# Recognition of a Streptomyces ANTAR domain protein by an antibody Fv

The target is an ANTAR domain-containing protein from Streptomyces, and the sequence shown may represent just one of its domains. The site is largely helical, combining a nonpolar patch with a stretch rich in basic residues near the C-terminus.

Target sequence: MRAGEVAWGDDLLDPAVVELRAEIARLRRGLSDRAVIDQALGMMMALVPCPHEQAGDLLMDVARRCGLSRREVAVALVATSEGSPFPEHLDHALRGALRRLHKAEGKS

Starting Fv: VH: QVQLQQSGAELVRPGTSVKISCKASGYTFMFQFIGWVKQRPGHGLEWIGDIFLWSGSTNYNEKFKGKATLTADTSSSTAYMQLSSLTSEDSAVYFCATDSLFTDYWGQGTTLTVSS VL: DIQMTQSSSSFSVSLGDRTTITCKASEDVKGSVAWFQQKPGNAPRLLISGAKNLQTGVPSRFSGSGSGKDYTLSITSLQTEDVATYYCQQTQSLNDTFGGGTKLEIK

Modelled complex:
Amino acid sequence: MRAGEVAWGDDLLDPAVVELRAEIARLRRGLSDRAVIDQALGMMMALVPCPHEQAGDLLMDVARRCGLSRREVAVALVATSEGSPFPEHLDHALRGALRRLHKAEGKS
Amino acid sequence: QVQLQQSGAELVRPGTSVKISCKASGYTFMFQFIGWVKQRPGHGLEWIGDIFLWSGSTNYNEKFKGKATLTADTSSSTAYMQLSSLTSEDSAVYFCATDSLFTDYWGQGTTLTVSS
Amino acid sequence: DIQMTQSSSSFSVSLGDRTTITCKASEDVKGSVAWFQQKPGNAPRLLISGAKNLQTGVPSRFSGSGSGKDYTLSITSLQTEDVATYYCQQTQSLNDTFGGGTKLEIK
């Protein structure tokens, strides 16, 4: 920072500006996480197929079984659309989640 | 709706291999399993294994590991089961079936006869 | 592997009678049981899923019940078209094990 000069460079040291920048970063991360999760839900809705609520249940089931966040599972699932292999332990969990969902639907 | 059409009956010699196909037609979703079931004359149903069409990953009954190999061609919606080192114990009717969330469909069955 | 046992391999039943077919799992399958009907020369037909859920197009005289390890299929008024072999199947594990089957015959 220059010698006591009042410039908008001082905004970077202002406690209020630091707080706002941290809040913006938190909000941007939240939007990014939501976008990839929505992509994964859309994939599940199309590939099963299933309604949005059931796609959410599937994503959560896989995440819980693997000890991962929904975002981490969603990133792996979406990456397959670009040719990345789906990790074997996630594939195993997905197979189990699909079978559990089928049992819950029992009336079809 | 969904139909599973299996390849025709096979008459083969012991020690050879055979590949049975199961073509899905109609409406097929990739998050589906194609399972395979053995039924010997006068016997019950034995689950052999299944294949997850999306990833190609398989799950086998331990009894059939080394005997059966499951594959799929997702572009043609066709699942395959290869049976190796055939003996008379492998003579049976073999079914493919889906384990769909909404319906359960079976192929018509493929009769395999292994004779010397 | 979870084993499914159908204690009766066959029995004869009079038309119009009520009959039950039982299936016992080697461990708790939490209601994840299906029942199939198979007539000679045909593929099996799904009757009931989730132990109790009657499939579309299956007559209401069929019903399923049970929990834990013990499950039953009931037919309340046996008809001639019900002559078949009936299989239970557990779907709790990834290894979809079948019972040995129970053949119904008309007296």

Antibody residues are marked HC (heavy chain) or LC (light chain) and numbered sequentially along each chain; unmarked residues belong to the target. All structures here are computer models, and effects on binding are predicted from them, not measured. Each design is built from and compared with the reference, the best design so far, which is initially the starting Fv.

## The CDR-H1 and CDR-H2 surface

The first design combines HC F29I, F52L and T58L, and predicted affinity falls sharply. In the reference, HC Phe29 rests against Val48 and Pro49, HC Phe52 covers Leu94, Arg95 and Leu98, and the backbone of HC Thr58 hydrogen-bonds to Arg95. The variant yields no reliable model of the complex, and no single substitution can be blamed.

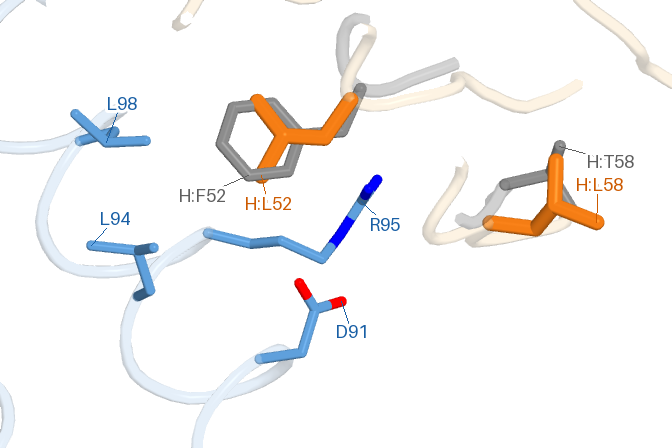
HC F52L and T58L near Asp91, Leu94, Arg95 and Leu98, with old side chains in gray, new ones in orange and target residues in blue. The close-ups each come from a single predicted structure, whose polar contacts are dashed; some don't hold up in repeat predictions, and the text doesn't count them.

Together, HC W54F, HC D104M and LC L94D are expected to enhance affinity. The smaller ring of HC Phe54 reaches the same nonpolar cluster as tryptophan: Leu77, Thr80, Phe86 and Leu94. HC position 104 makes no lasting contact before or after, and LC position 94 still only grazes His92 and Arg99. HC Phe29 additionally reaches Leu47, but the contacts do little to explain the gain. All three substitutions enter the reference.

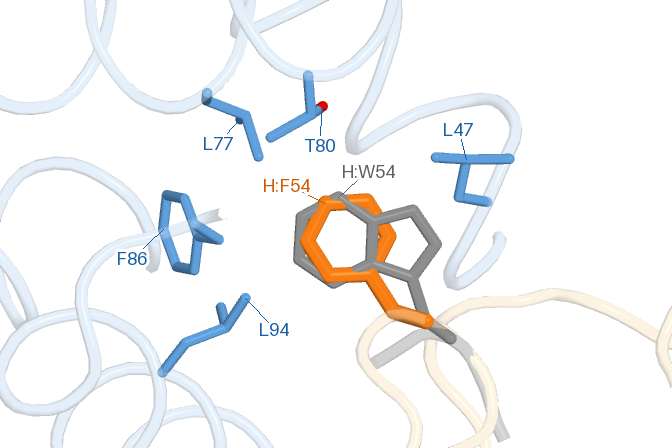
HC W54F beside Leu47, Leu77, Thr80, Phe86 and Leu94.

With HC F29S, the design is expected to be a weaker binder. Phenylalanine spans Leu47, Val48 and Pro49, whereas serine merely brushes Leu47. HC Tyr27 now contacts Pro49, but apparently cannot make up for the lost ring.

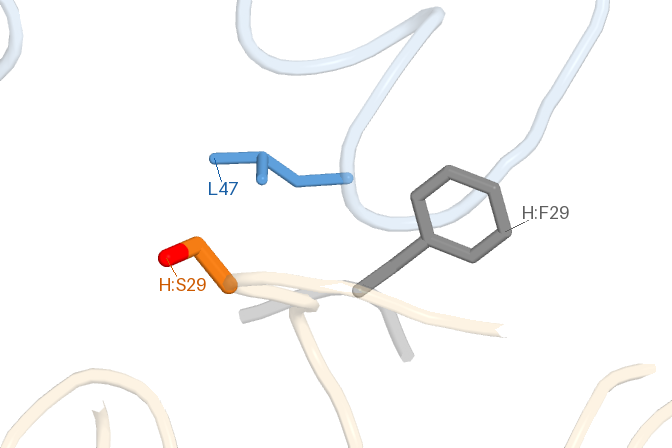
HC F29S near Leu47, with the old binder superimposed on the new pose.

HC Q32E also underperforms in silico. The glutamine hydrogen-bonds to the backbone of Val48, while glutamate finds no steady partner. A carboxylate cannot donate a hydrogen bond to a backbone carbonyl, which may contribute, and a new contact between HC Leu101 and Glu105 does not offset the change.

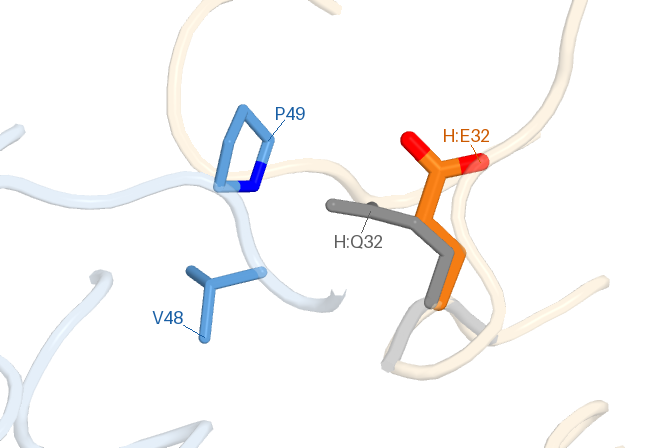
HC Q32E beside Val48 and Pro49.

Combining HC F33Y, F54L and F102L is expected to reduce affinity greatly. In the reference, HC Phe33 lies against Arg95 and Leu98, HC Phe54 occupies the cluster around Phe86, and HC Phe102 meets Glu105. With all three rings altered, the Fv cannot be placed with confidence, so their separate effects remain unknown.

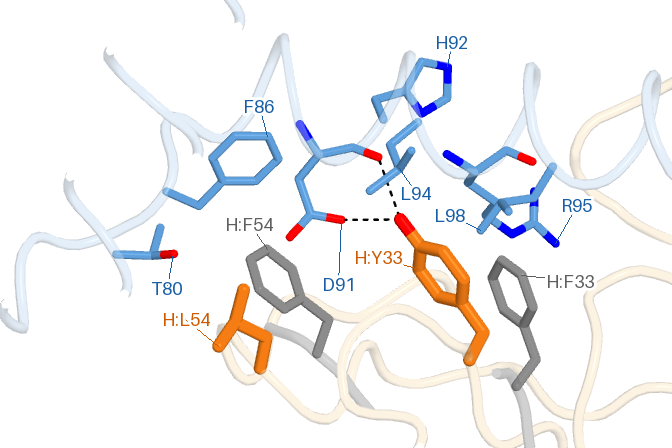
HC F33Y and F54L near Thr80, Phe86, Leu94, Arg95 and Leu98.

## The CDR3 loops and the basic helix

Predicted affinity rises with HC S100H, in CDR-H3. Serine has no persistent target contact, while the larger imidazole just reaches Pro49; meanwhile HC Phe29 loses touch with Leu47. Histidine may fill space at this edge, although so light a contact is an incomplete explanation. The substitution is carried forward.

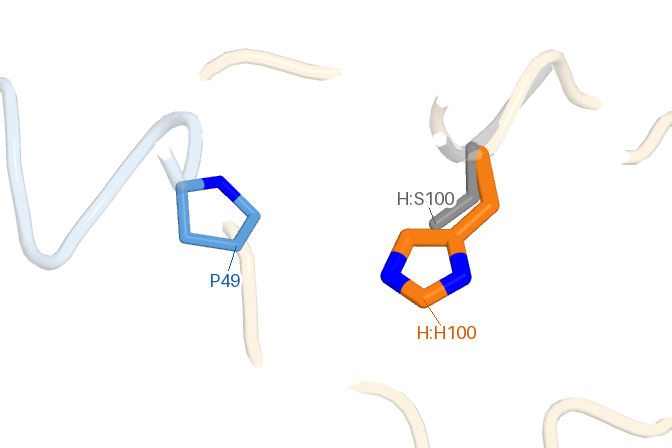
HC S100H next to Pro49.

HC M104D, which restores the starting residue, is expected to reduce affinity. Neither side chain engages the target steadily, so any effect is presumably indirect, perhaps through the shape or charge of CDR-H3. The result suggests that methionine contributed to the earlier three-substitution gain.

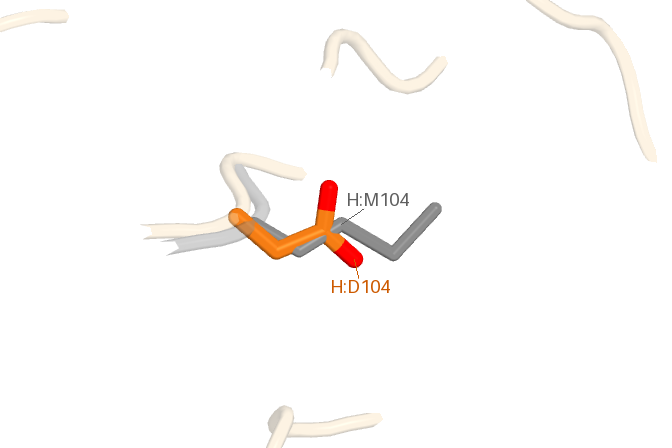
HC M104D, with no target residue close enough to be drawn.

A design carrying HC F52L, HC S57R and LC D96G underperforms by a wide margin in silico. HC Leu52 keeps Arg95 and Leu98 but loses the ring's contacts with Asp91 and Leu94. HC Arg57 trades serine's side-chain hydrogen bonds to Asp91 and Arg95 for salt bridges to Glu88 and Asp91, while LC Gly96 gives up the salt bridge to Arg99. The new ion pairs apparently do not repay these losses, whose individual costs cannot be separated.

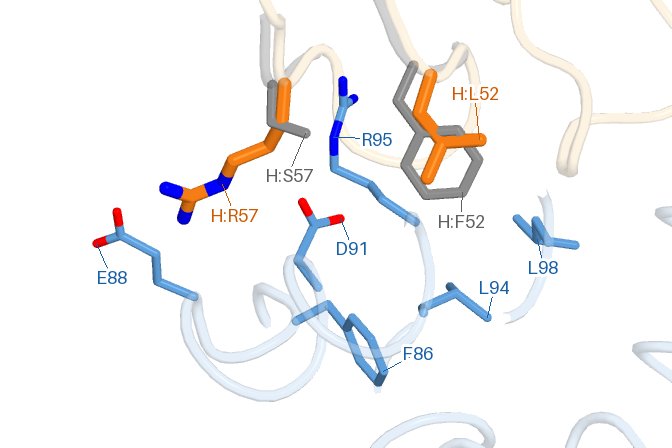
HC S57R and F52L near Glu88, Asp91, Leu94, Arg95 and Leu98.

LC T91F, in CDR-L3, is expected to give a stronger binder. Threonine only skims Arg99 and Lys103, whereas phenylalanine lies against Lys103 and hydrogen-bonds to Arg99 through its backbone. Lysine's long aliphatic stem offers a ring a good surface, a plausible source of the gain. HC Phe102 also picks up Lys103 and Ala104, and HC Phe54 exchanges Leu94 for Leu47. This design becomes the reference.

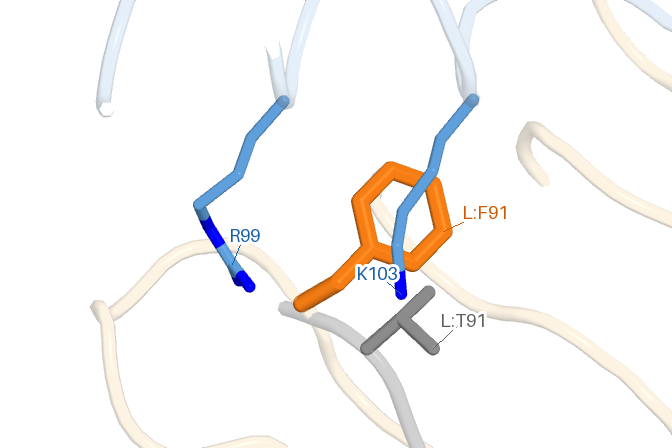
LC T91F beside Arg99 and Lys103.

Predicted affinity is essentially unchanged by HC F31M, H100V and F102G together. HC Met31 preserves the ring's contacts apart from Leu94, which HC Phe54 regains. HC Val100 loses histidine's hydrogen bonds to the Val48 and Pro49 backbone. HC Gly102 sheds the packing from Lys103 to Gly106 but retains the main-chain hydrogen bond to His102. Either those lost contacts are worth little or the substitutions offset one another. The reference stays as it is.

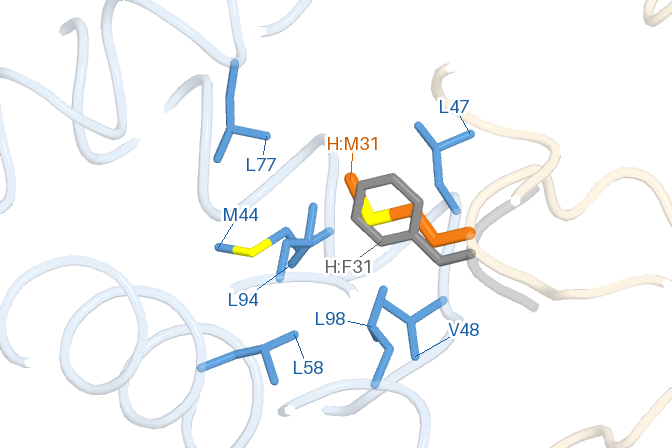
HC F31M among Met44, Leu47, Val48, Leu94 and Leu98.

When HC M104D is introduced with LC Phe91 in place, predicted affinity again falls. The position still makes no stable contact, but HC Phe31 loses its hydrogen bond to His102, HC His100 its bond to Pro49, and HC Phe54 its contact with Leu47. These losses fit an indirect influence on how the loops sit.

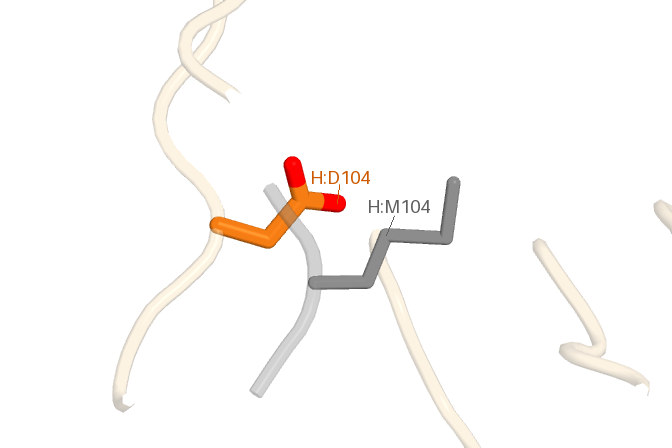
HC M104D, which has no target residue near enough to show.

## Around the nonpolar patch

HC F29V is expected to weaken binding. Valine still meets Val48 and Pro49 and adds Leu47, but nearby HC His100 loses its hydrogen bond to Pro49 and HC Leu101 parts from the target's Leu101. Taken with the serine result, this suggests that the ring's size or shape matters beyond simply touching the patch.

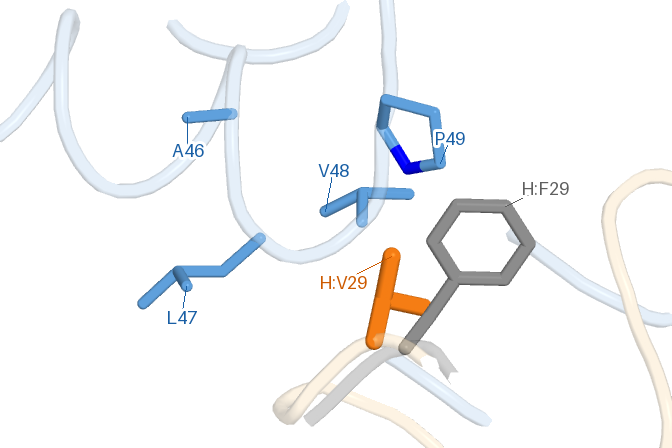
HC F29V beside Ala46, Leu47, Val48 and Pro49.

The HC L101A design underperforms in silico. Leucine contacts the target's Leu101 and makes a backbone hydrogen bond to His102; alanine touches Pro49 instead. HC Phe31 also loses Leu94, Leu98 and its main-chain bond to Leu47. Despite new hydrogen bonds from HC Tyr27 and HC Gln32, the shorter side chain seems to leave the nonpolar core less well seated.

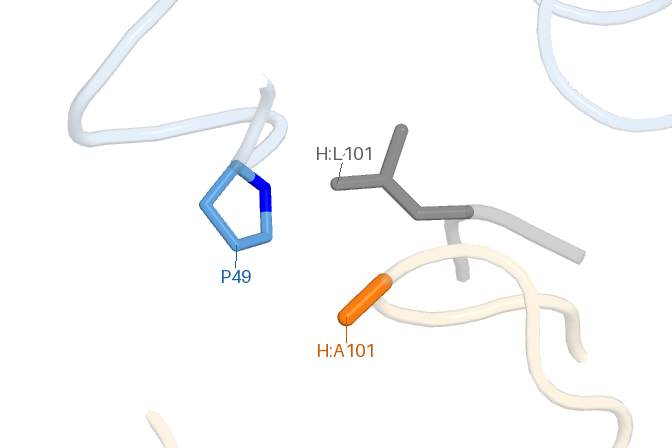
HC L101A near Pro49, with the old binder overlaid on the new pose.

HC F33L leaves predicted affinity about level and is not retained. Leucine keeps Arg95 and Arg99 but no longer reaches Leu98. Among other shifts, LC Gln89 gains a hydrogen bond to Lys103 and HC Phe31 loses one to His102. A sizeable aliphatic group appears sufficient against the arginine stems.

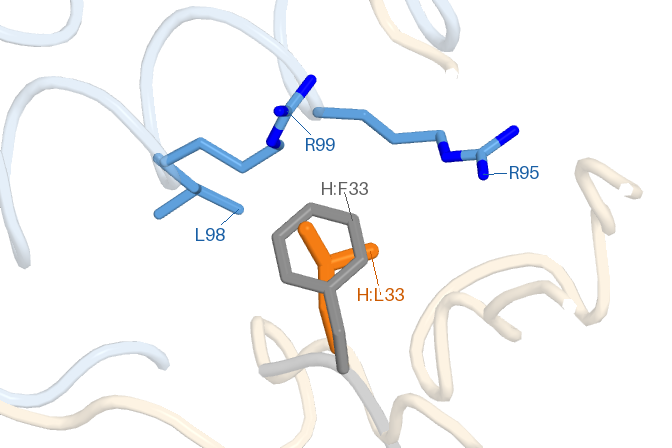
HC F33L beside Arg95, Leu98 and Arg99.

With HC Y27G, HC F33S and LC S49T, predicted affinity falls. HC position 27 has no steady contact in either form, and LC Thr49 keeps serine's hydrogen bond to the Lys103 backbone. HC Ser33, however, only grazes Arg95 and loses Leu98 and Arg99, while the salt bridge from HC Asp50 to Arg99 disappears. Lost bulk at HC position 33 is a plausible cause, though it is not tested alone.

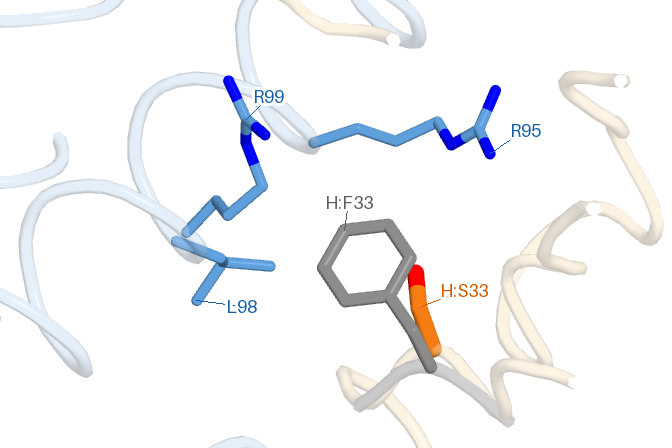
HC F33S near Arg95, Leu98 and Arg99.

HC Q32L is expected to reduce affinity. In this reference, glutamine only lightly touches Val48 and His102, and leucine makes no lasting contact. HC Phe31 loses its bond to His102, HC Asp50 its salt bridge to Arg99, and HC Phe54 its contact with Leu47. Since glutamate also fares worse, the neutral amide may help to position neighboring residues.

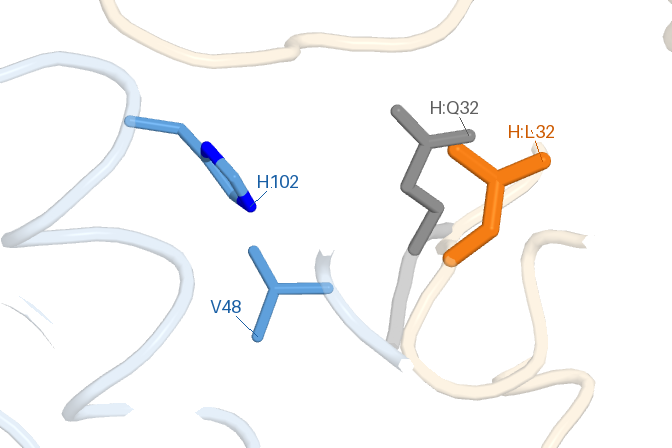
HC Q32L near Val48 and His102.

## The interface as a whole

The best design carries HC W54F, S100H and D104M with LC T91F and L94D. Its interface is modelled with confidence, and it is expected to be a much stronger binder than the starting Fv.

Final Fv: VH: QVQLQQSGAELVRPGTSVKISCKASGYTFMFQFIGWVKQRPGHGLEWIGDIFLFSGSTNYNEKFKGKATLTADTSSSTAYMQLSSLTSEDSAVYFCATDHLFTMYWGQGTTLTVSS VL: DIQMTQSSSSFSVSLGDRTTITCKASEDVKGSVAWFQQKPGNAPRLLISGAKNLQTGVPSRFSGSGSGKDYTLSITSLQTEDVATYYCQQFQSDNDTFGGGTKLEIK

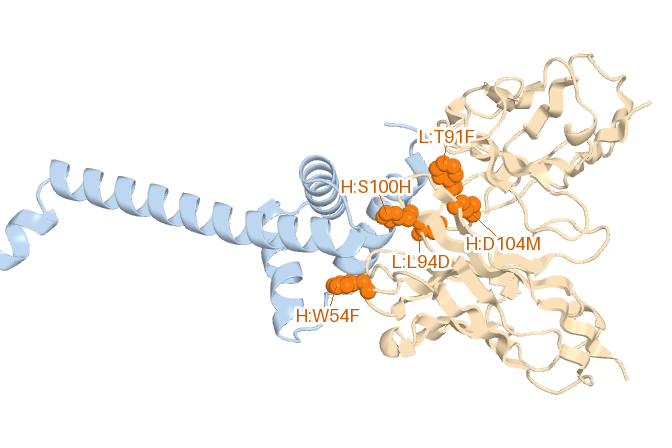
The final complex, with the target in pale blue, the Fv in pale orange and side chains that differ from the start as orange spheres.

The predictions favor large nonpolar side chains over the target's hydrophobic surface: HC Phe29 at Val48 and Pro49, HC Phe31 between Leu47 and Leu98, HC Phe52 and HC Phe54 around Leu94 and Phe86, and HC Leu101 against the target's Leu101. HC position 33 accepts phenylalanine or leucine, and HC position 31 tolerates methionine in the one combination tried.

Along the basic helix, the favored design places the ring of LC Phe91 against Lys103 and keeps HC Asp50, HC Asp99 and LC Asp96 paired with Arg95, Arg99 and Lys103, while HC Ser55 and HC Ser57 hydrogen-bond to Asp91. At the margins, the models prefer glutamine at HC position 32, histidine over serine at HC position 100, and methionine over aspartate at HC position 104. They argue against shrinking HC Phe29 or HC Leu101 and against replacing HC Gln32 with glutamate or leucine. They also advise caution with leucine at HC positions 52 and 54, which appears only in combinations predicted to bind far more weakly.